# Substitutions in a minibinder against a Wickerhamomyces HIT domain-containing protein

The target is a HIT domain-containing protein from Wickerhamomyces.

Target sequence: MSFRYALENYIKNPSFEKEARVYEDDKFVVIKDGFPKATIHYLILPKDLKISKQNPLTVFKNKELREDTSKIISQIREKILKRLRDEFNIEEDEDFIQVGVHSVPSMNNLHVHLVTRDFNSERLKHKQHYNSFTTKFFVNFEDLPLRDGDERLDADTMEKVKKTSDQICVYCGKNYKNKFAELKKHLTQEFNDKYKNKKRKIEVIEID

Starting minibinder sequence: QSKKSKRRKFILQIMLEILKALLKKKPSEELDEFADAIENENFDDMTDDNFELFIRLFLHLVKEALQ

The two are predicted to dock like this:
């Protein structure tokens, strides 16, 4: 067994990490990413093992798969938005949830990311973690399938994008270059300012 | 060669010794396949997250074998 197919265990072994499972039907299992890079980070895994082993950048030329996956995405977005309100006091719309695939995934089983755009997580530890979601290395689901000639199909180019791109703050647009520790501290500050301090101001207005 | 590679090799050897002990008590195709993966895969190129997932799979298999 190759370790690059380790996500297959979520498909084949119902007892494996049972508490990470968010949704399941005959075609899909949705899990909490074991190493979340933001406040909420889920993975959609198609259960058909032939589909699971396909290239994420082209497999959605299959119209039925694309439409079925879109329906699950919509359903899971609603679950995420509810969880953000109930557990985190975060009120955002559907655009707060980034949906897509990595152009060069580290695991070979097909998985679609749903990740909140806050990037507030202890598991966000490296420049390459951040760049994998904030550059063209992350291919939005609405862009799939990619067509011939799309540069995002070139694995060497996309690995270079992930490794070498400057880190641009998703909140304010400041360029942190290669200074991940400064970016990480700033991401925490931006999150707290937007979601923890804003609540206090809103409550004062409502009382009056 | 690196400290990280040496730590991974040490962890993998401990895991392999545990699997061999379990296999002596009760044959298991799944434990055999996992032990083969430890012996045949190149773990130096694996990300830290993926190595941790591999450990979680190991712990899951051990838990099931002890039930």
């Amino acid at each position: 067994m190759s370790f690059r197919y380790a996500l297959e265990n979520y498909i084949k072994n119902p007892s494996f990490e049972k508490e990470a499972r968010v949704y399941e039907d005959d075609k899909f299992v949705v899990i909490k990413d074991g190493f979340p890079k933001a406040t909420i980070h889920y993975l959609i895994l198609p259960k058909d093992l032939k589909i699971s082993k396909q290239n994420p950048l082209t497999v959605f030329k299959n119209k039925e798969l694309r439409e079925d996956t879109s329906k699950i995405i919509s359903q899971i977005r609603e679950k995420i938005l509810k969880r953000l309100r109930d557990e985190f006091n975060i009120e955002e719309d559907e655009d707060f949830i980034q949906v897509g695939v990595h152009s060069v995934p580290s695991m070979n089983n097909l998985h679609v990311h749903l990740v909140t755009r806050d990037f507030n997580s202890e598991r966000l530890k490296h420049k390459q973690h951040y760049n994998s979601f904030t550059t063209k290395f992350f291919v939005n689901f609405e862009d799939l399938p990619l067509r011939d000639g799309d540069e995002r199909l070139d694995a060497d180019t996309m690995e270079k994008v992930k490794k070498t791109s400057d880190q641009i703050c998703v909140y304010c647009g400041k360029n942190y270059k290669n200074k991940f520790a400064e970016l990480k501290k700033h991401l925490t500050q931006e999150f707290n300012d937007k979601y923890k301090n804003k609540k206090r101001k809103i409550e004062v207005i409502e009382i009056d | 060669q690196s400290k990280k590679s040496k730590r991974r090799k040490f962890i993998l050897q401990i895991m392999l010794e545990i699997l061999k002990a379990l296999l002596k008590k009760k044959p298991s195709e799944e434990l055999d396949e996992f032990a083969d993966a430890i012996e045949n895969e190149n773990f130096d190129d694996m990300t830290d997250d993926n190595f941790e997932l591999f450990i979680r799979l190991f712990l899951h298999l051990v838990k099931e074998a002890l039930q």

All structures and binding effects described here are computed predictions, not experimental measurements.

## Histidine 60 to phenylalanine

The binder's His60, in helix 3, rests against Ser15 and Phe16 of the target. With phenylalanine in its place, computed binding goes up, and this mutant becomes the parent sequence.

Phe60 keeps both contacts and adds target Asn13. A nonpolar ring probably suits Phe16 better than a polar imidazole does, enough to offset losses elsewhere: binder Leu53 and Leu57 leave target Ala6, and binder Glu64 loses its hydrogen bond to Ser15.

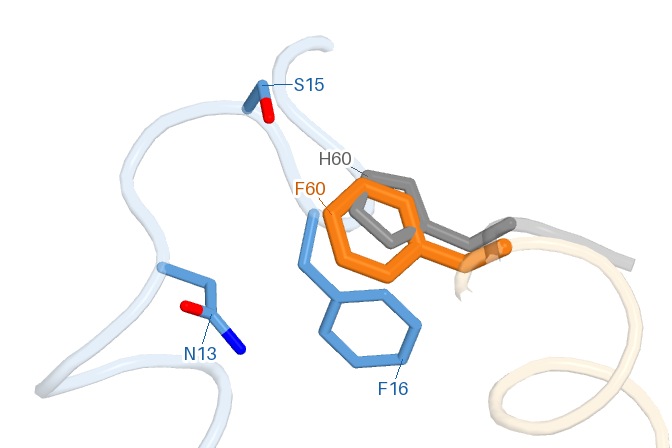
Histidine 60 to phenylalanine, with the old side chain in gray, the new one in orange, and target Asn13, Ser15 and Phe16 in blue. Each close-up shows one of several predicted models, with close polar atoms joined by dashes; the text counts only contacts that most of the models share.

## Leucine 57 to valine

One helical turn away, binder Leu57 lies against target Asn9 and Phe16. Shortening it to valine raises computed binding, so Val57 is carried forward.

Valine reaches the same partners, and binder Leu53 regains target Ala6. The smaller side chain may let the helix settle more snugly.

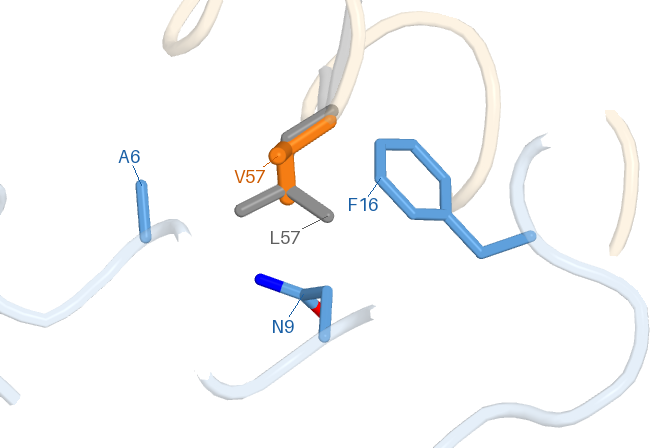
Leucine 57 to valine beside target Ala6, Asn9 and Phe16.

## Glutamate 41 to asparagine

Glu41 sits in the binder loop before helix 3, where it meets target Ser2 and Phe3. Computed binding goes down for the asparagine mutant.

Asn41 only grazes target Met1 and Phe3. Being shorter and neutral, it may hold the start of the target chain less well.

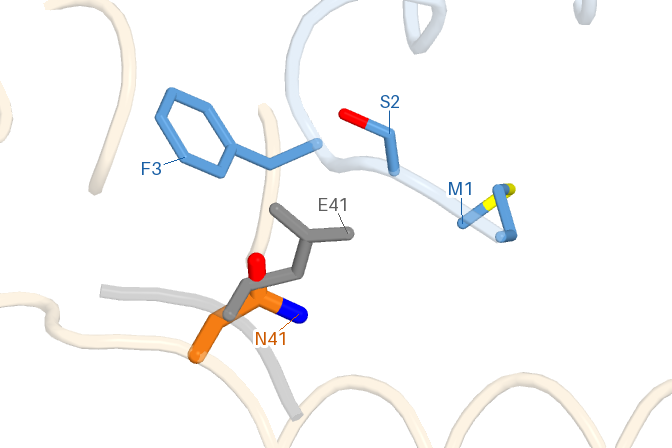
Glutamate 41 to asparagine near target Met1, Ser2 and Phe3.

## Glutamate 41 to histidine

The next mutant puts histidine in place of the same glutamate, alongside target Ser2 and Phe3. This too lowers computed binding, and Glu41 stays.

His41 leans on Phe3 but no longer reaches Ser2. The ring apparently does not make up for what the glutamate provided.

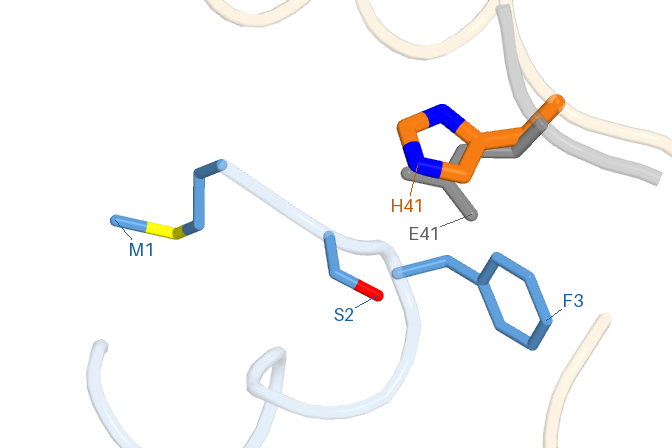
Glutamate 41 to histidine near target Met1, Ser2 and Phe3.

## Aspartate 49 to methionine

Binder Asp49, early in helix 3, touches target Phe35 and forms a salt bridge with target Lys37. On substitution with methionine, computed binding falls sharply.

Met49 still touches Phe35 but cannot pair with the lysine. The neighbors shift too: binder Glu52 loses its salt bridge to target Arg123, and binder Leu53 and Arg56 leave Phe35, making new contacts with target Leu7 and Phe16, and with Tyr10, respectively. The aspartate probably helps position this whole stretch of helix.

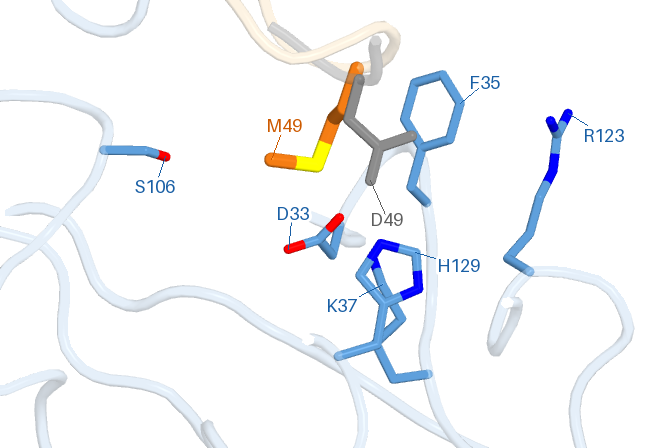
Aspartate 49 to methionine among target Asp33, Phe35, Lys37, Ser106, Arg123 and His129.

## Glutamate 41 to isoleucine

Here binder Glu41, with its contacts to target Ser2 and Phe3, gives way to isoleucine. Computed binding holds roughly level, and the parent sequence is kept.

Ile41 merely brushes Phe3, and binder Asn50 loses its hydrogen bond to target Ser106. New contacts may compensate: binder Glu30 hydrogen-bonds to target Asn13, binder Ala37 meets Met1, and binder Asp45 meets Phe3. A charge at position 41 is evidently not indispensable.

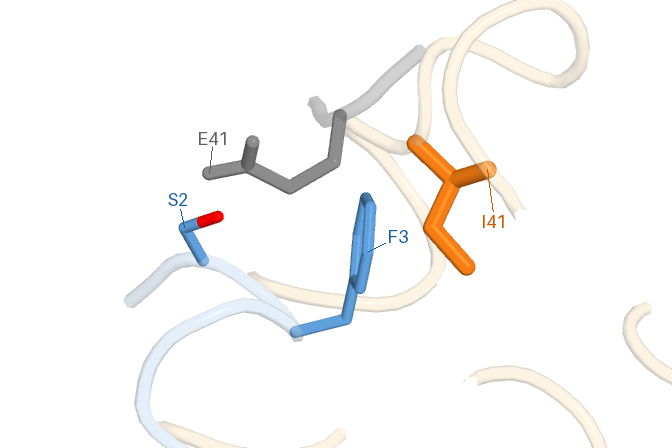
Glutamate 41 to isoleucine next to target Ser2 and Phe3.

## Glutamate 30 to tyrosine and asparagine 50 to leucine

Binder Glu30, in helix 2, is in faint contact with target Asn13, while binder Asn50, in helix 3, hydrogen-bonds to target Ser106 and lies against Met107. With tyrosine at 30 and leucine at 50, computed binding drops steeply.

The mutant has no reliably predicted binding mode, so its contacts cannot be read. Leucine's side chain cannot hydrogen-bond to Ser106, which is one possible cause, but the tyrosine could also be responsible.

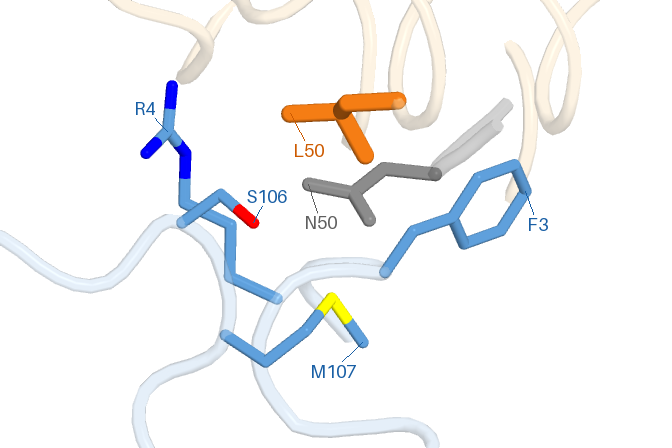
Asparagine 50 to leucine, shown with target Phe3, Arg4, Ser106 and Met107.

## Glutamate 52 to tryptophan

In helix 3, binder Glu52 lies against target Phe35 and pairs with target Arg123. Tryptophan at this position sends computed binding down.

Trp52 touches Phe35, but the salt bridge is gone. Binder Leu53 and Arg56 again leave Phe35, turning to target Leu7 and Tyr10 respectively. The resemblance to the Met49 mutant suggests that both acids help seat the helix.

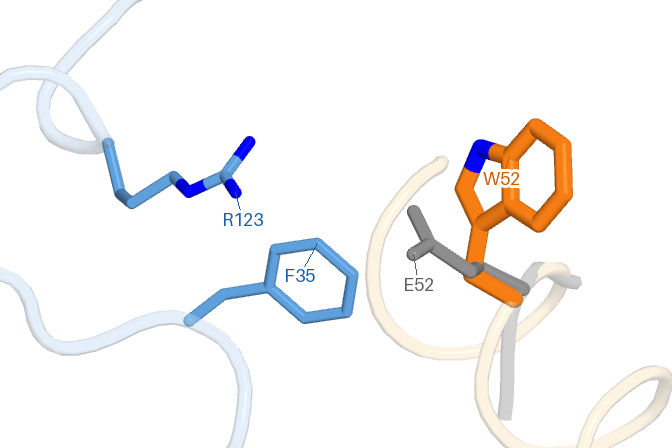
Glutamate 52 to tryptophan beside target Phe35 and Arg123.

## Alanine 37 to serine and asparagine 50 to aspartate

Binder Ala37, in helix 2, just grazes target Met1, and binder Asn50 engages target Ser106 and Met107. Changing them to serine and aspartate brings computed binding up, and both substitutions enter the parent sequence.

Ser37 lightly touches target Met1, Ser2 and Phe3. Asp50 keeps the Ser106 hydrogen bond and the Met107 contact, and binder Leu53 gains target Leu7. A carboxylate may accept the serine's hydrogen bond more strongly than an amide, though neither substitution is tested alone.

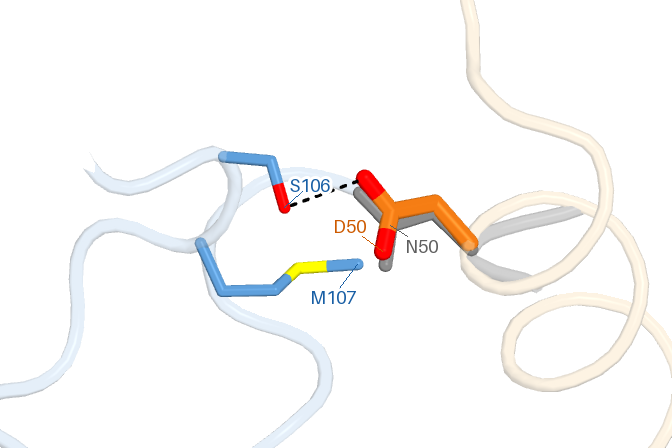
Asparagine 50 to aspartate against target Ser106 and Met107.

## Glutamate 41 to aspartate

In the new parent sequence, binder Glu41 contacts target Ser2 and Phe3, hydrogen-bonding to the serine and to the Phe3 backbone. Shortening it to aspartate leaves computed binding about the same, and the substitution is not adopted.

Asp41 loses the Ser2 hydrogen bond but keeps the packing and the backbone bond, which may be the more useful of the glutamate's interactions.

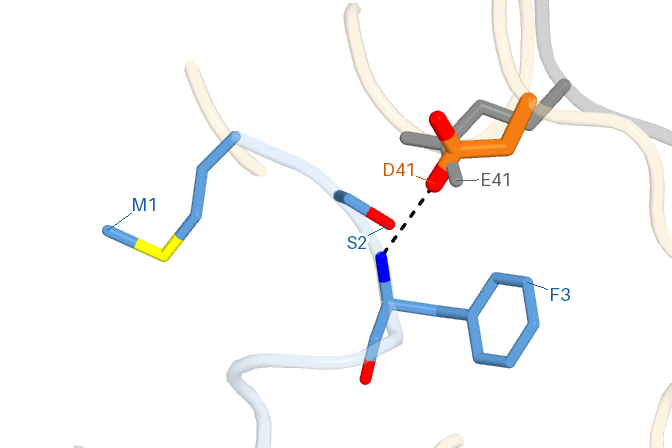
Glutamate 41 to aspartate near target Met1, Ser2 and Phe3.

## Glutamate 52 to proline and phenylalanine 60 to methionine

Binder Glu52 contacts target Phe35 and Arg123, and binder Phe60 covers target Asn13, Ser15 and Phe16. Computed binding declines when they become proline and methionine.

Pro52 keeps Phe35 without the salt bridge, and Met60 loses Ser15. Binder Leu53 and Arg56 once more come off Phe35, with Arg56 bonding to target Tyr10. This echoes the Trp52 mutant, and proline may also strain the helix, but the methionine's share cannot be separated out.

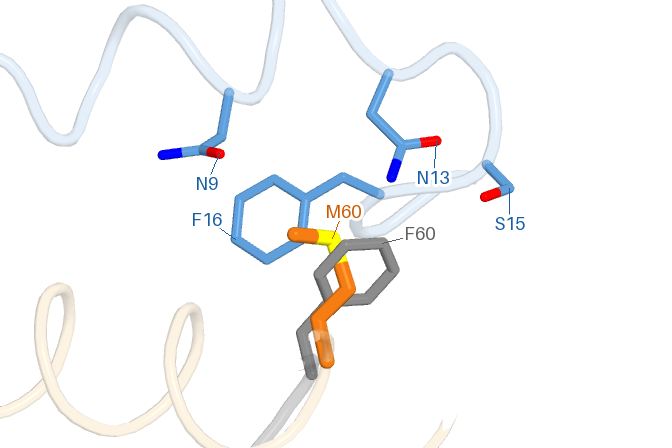
Phenylalanine 60 to methionine beside target Asn9, Asn13, Ser15 and Phe16.

## Leucine 61 to tyrosine

Binder Leu61, in helix 3, has no lasting contact with the target. Tyrosine makes little difference to computed binding, so the leucine remains.

Tyr61 does hydrogen-bond to target Asn9 and Asn13. At the interface's edge, such bonds may simply replace ones made with water.

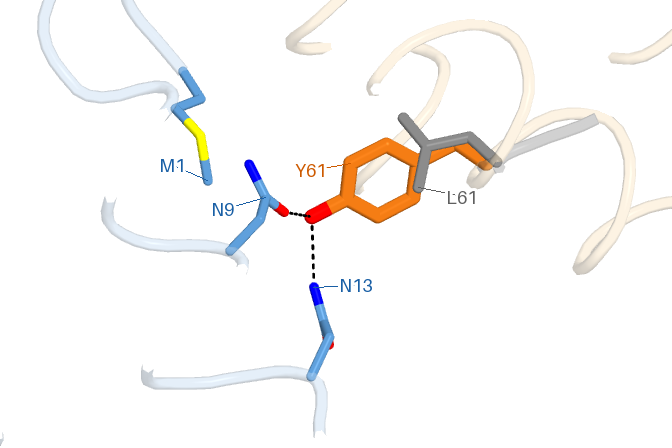
Leucine 61 to tyrosine near target Met1, Asn9 and Asn13.

## Glutamate 41 to phenylalanine

This mutant exchanges binder Glu41, hydrogen-bonded to target Ser2 and the Phe3 backbone, for phenylalanine. Computed binding goes down.

Phe41 lies against Phe3 without those bonds, and binder Phe43 loses its own contact with that residue. Binder Leu53 trades target Leu7 for Met107, and binder Ser37 bonds to the Met1 backbone. The ring may displace useful packing, although contacts alone do not fully explain why isoleucine is tolerated in the earlier parent sequence while asparagine, histidine and phenylalanine cost computed binding.

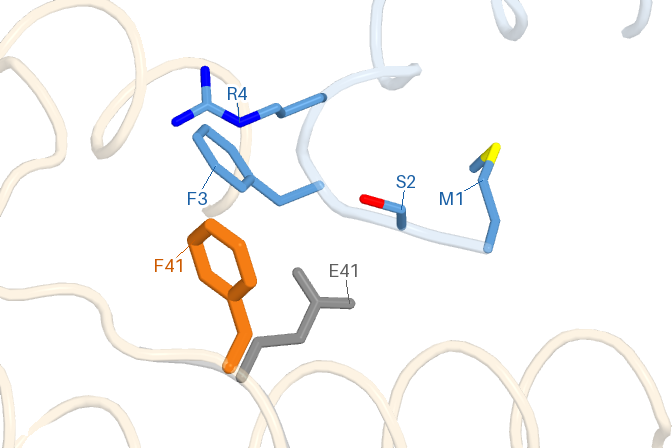
Glutamate 41 to phenylalanine with target Met1, Ser2, Phe3 and Arg4.

## Arginine 56 to asparagine

Binder Arg56, in helix 3, forms a salt bridge with target Glu17 and rests on Phe35, although it lies near the like charge of target Arg123. Replacing it with asparagine reduces computed binding.

Asn56 scarcely reaches target Phe16 and Glu17. The lost salt bridge and packing probably outweigh any relief from repulsion.

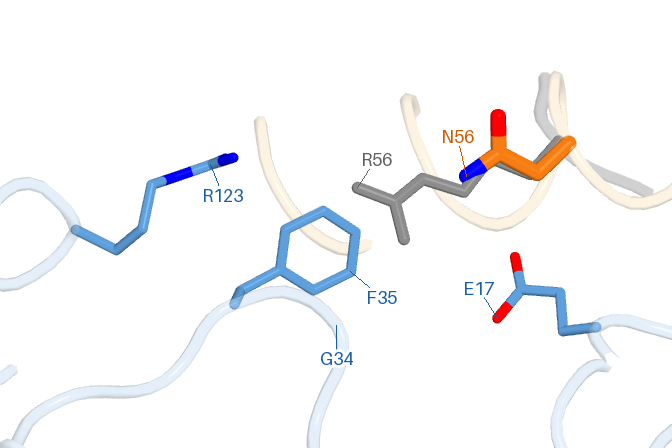
Arginine 56 to asparagine among target Glu17, Gly34, Phe35 and Arg123.

## Glutamate 41 to aspartate and methionine 46 to alanine

Both residues belong to the binder loop: Glu41 engages target Ser2 and Phe3, and Met46 also touches Phe3. With aspartate at 41 and alanine at 46, computed binding rises, and the pair is carried forward.

Asp41 keeps the packing and the Phe3 backbone bond, and Ala46 still touches Phe3. Binder Glu30 gains a hydrogen bond to target Asn13, binder Ser37 bonds to the Met1 backbone, and binder Leu53 reaches target Phe16. Since Asp41 alone changes little, the gain likely comes from Ala46 or from the combination, perhaps because less bulk permits a closer fit.

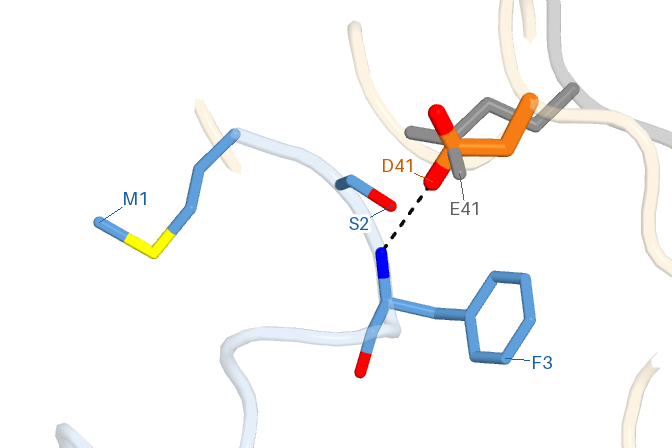
Glutamate 41 to aspartate beside target Met1, Ser2 and Phe3.

## Serine 5 to glutamine

Ser5 lies in the binder's helix 1 and has no persistent target contact. Computed binding is essentially unchanged with glutamine, and the serine is retained.

Gln5 also stays clear of the target, which probably explains the indifference.

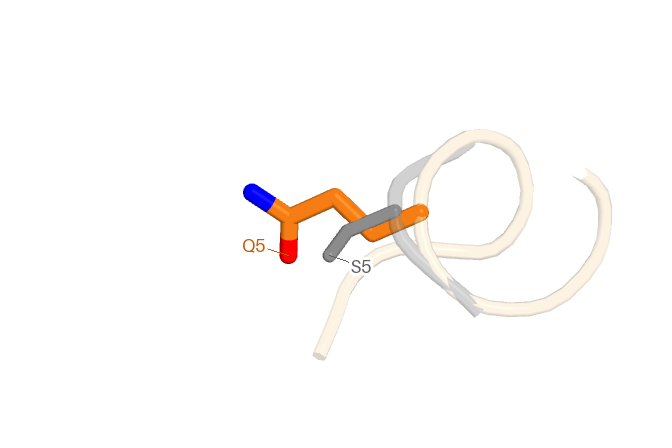
Serine 5 to glutamine, with no target residue close enough to draw.

## Isoleucine 14 to valine

Binder Ile14, also in helix 1, likewise sits away from the interface. The valine mutant shows about the same computed binding and is set aside.

Val14 gains no contact, and the fold seems to tolerate losing a methyl group.

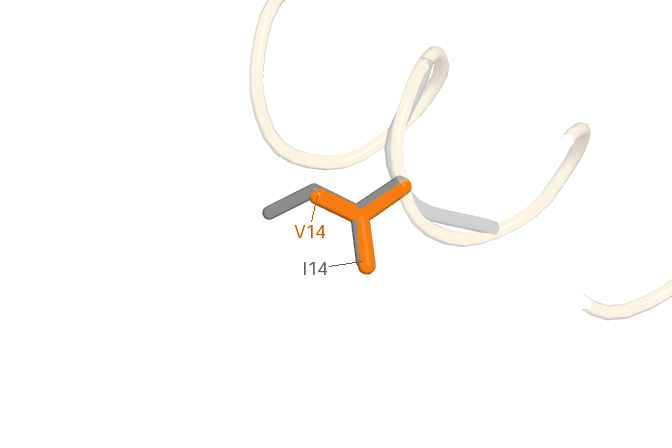
Isoleucine 14 to valine, with no target residue near enough to show.

## Glutamine 13 to serine and phenylalanine 34 to isoleucine

Neither Gln13 in the binder's helix 1 nor Phe34 in its helix 2 touches the target consistently. With serine and isoleucine in their places, computed binding hardly moves, and the parent sequence stands.

The new residues also stay off the target. Binder Ser37 shifts its backbone hydrogen bond from target Met1 to Phe3, and binder Asp41 bonds to target Ser2, apparently with little net effect.

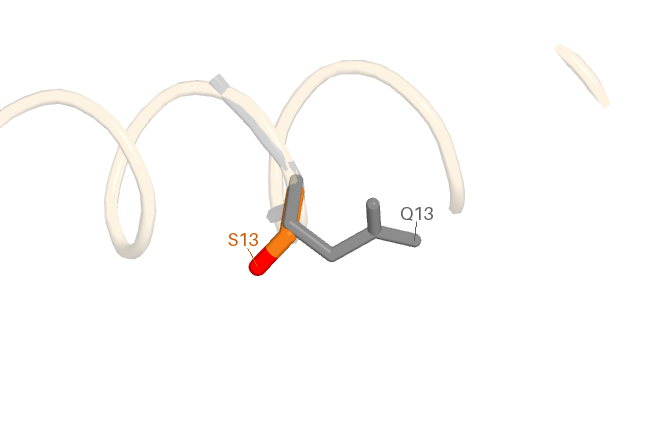
Glutamine 13 to serine, with no target residue within drawing distance.

## The final design and what the target wants

The best design carries Ser37, Asp41, Ala46, Asp50, Val57 and Phe60. Its computed binding is far above that of the starting design, and its interface is predicted with confidence.

Final sequence: QSKKSKRRKFILQIMLEILKALLKKKPSEELDEFADSIENDNFDDATDDDFELFIRVFLFLVKEALQ

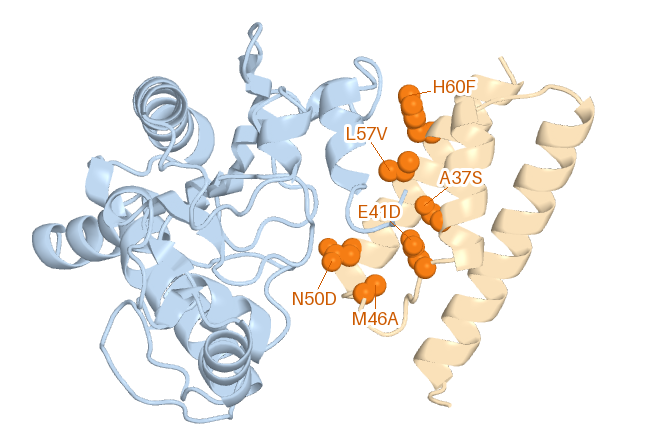
The final complex, with the target in pale blue, the binder in pale orange, and side chains that differ from the start as orange spheres.

The predictions favor a binder whose helix 3 combines nonpolar packing with well-placed charges. Leu53 covers target Ala6, Leu7, Phe16 and Phe35, while a compact valine at 57 and a phenylalanine at 60 close around Phe16. Acids at binder positions 49 and 52 pair with target Lys37 and Arg123, and a long basic side chain at 56 reaches target Glu17. Position 50 appears to suit a small hydrogen-bond acceptor facing target Ser106.

The other main patch surrounds target Phe3, which meets binder Asp41, Phe43, Ala46 and Phe54. Here the predictions favor an acid at 41 that can bond to the backbone, together with a small residue at 46. Binder Ser37 and Glu30 add hydrogen bonds to the target's Met1 backbone and Asn13.

The substitutions to avoid are those that remove the charges at 49, 52 or 56, or put asparagine or an aromatic ring at 41. Pairing Tyr30 with Leu50 is strongly disfavored. Extra hydrogen bonds from position 61, and the changes tried away from the interface, offer little predicted benefit.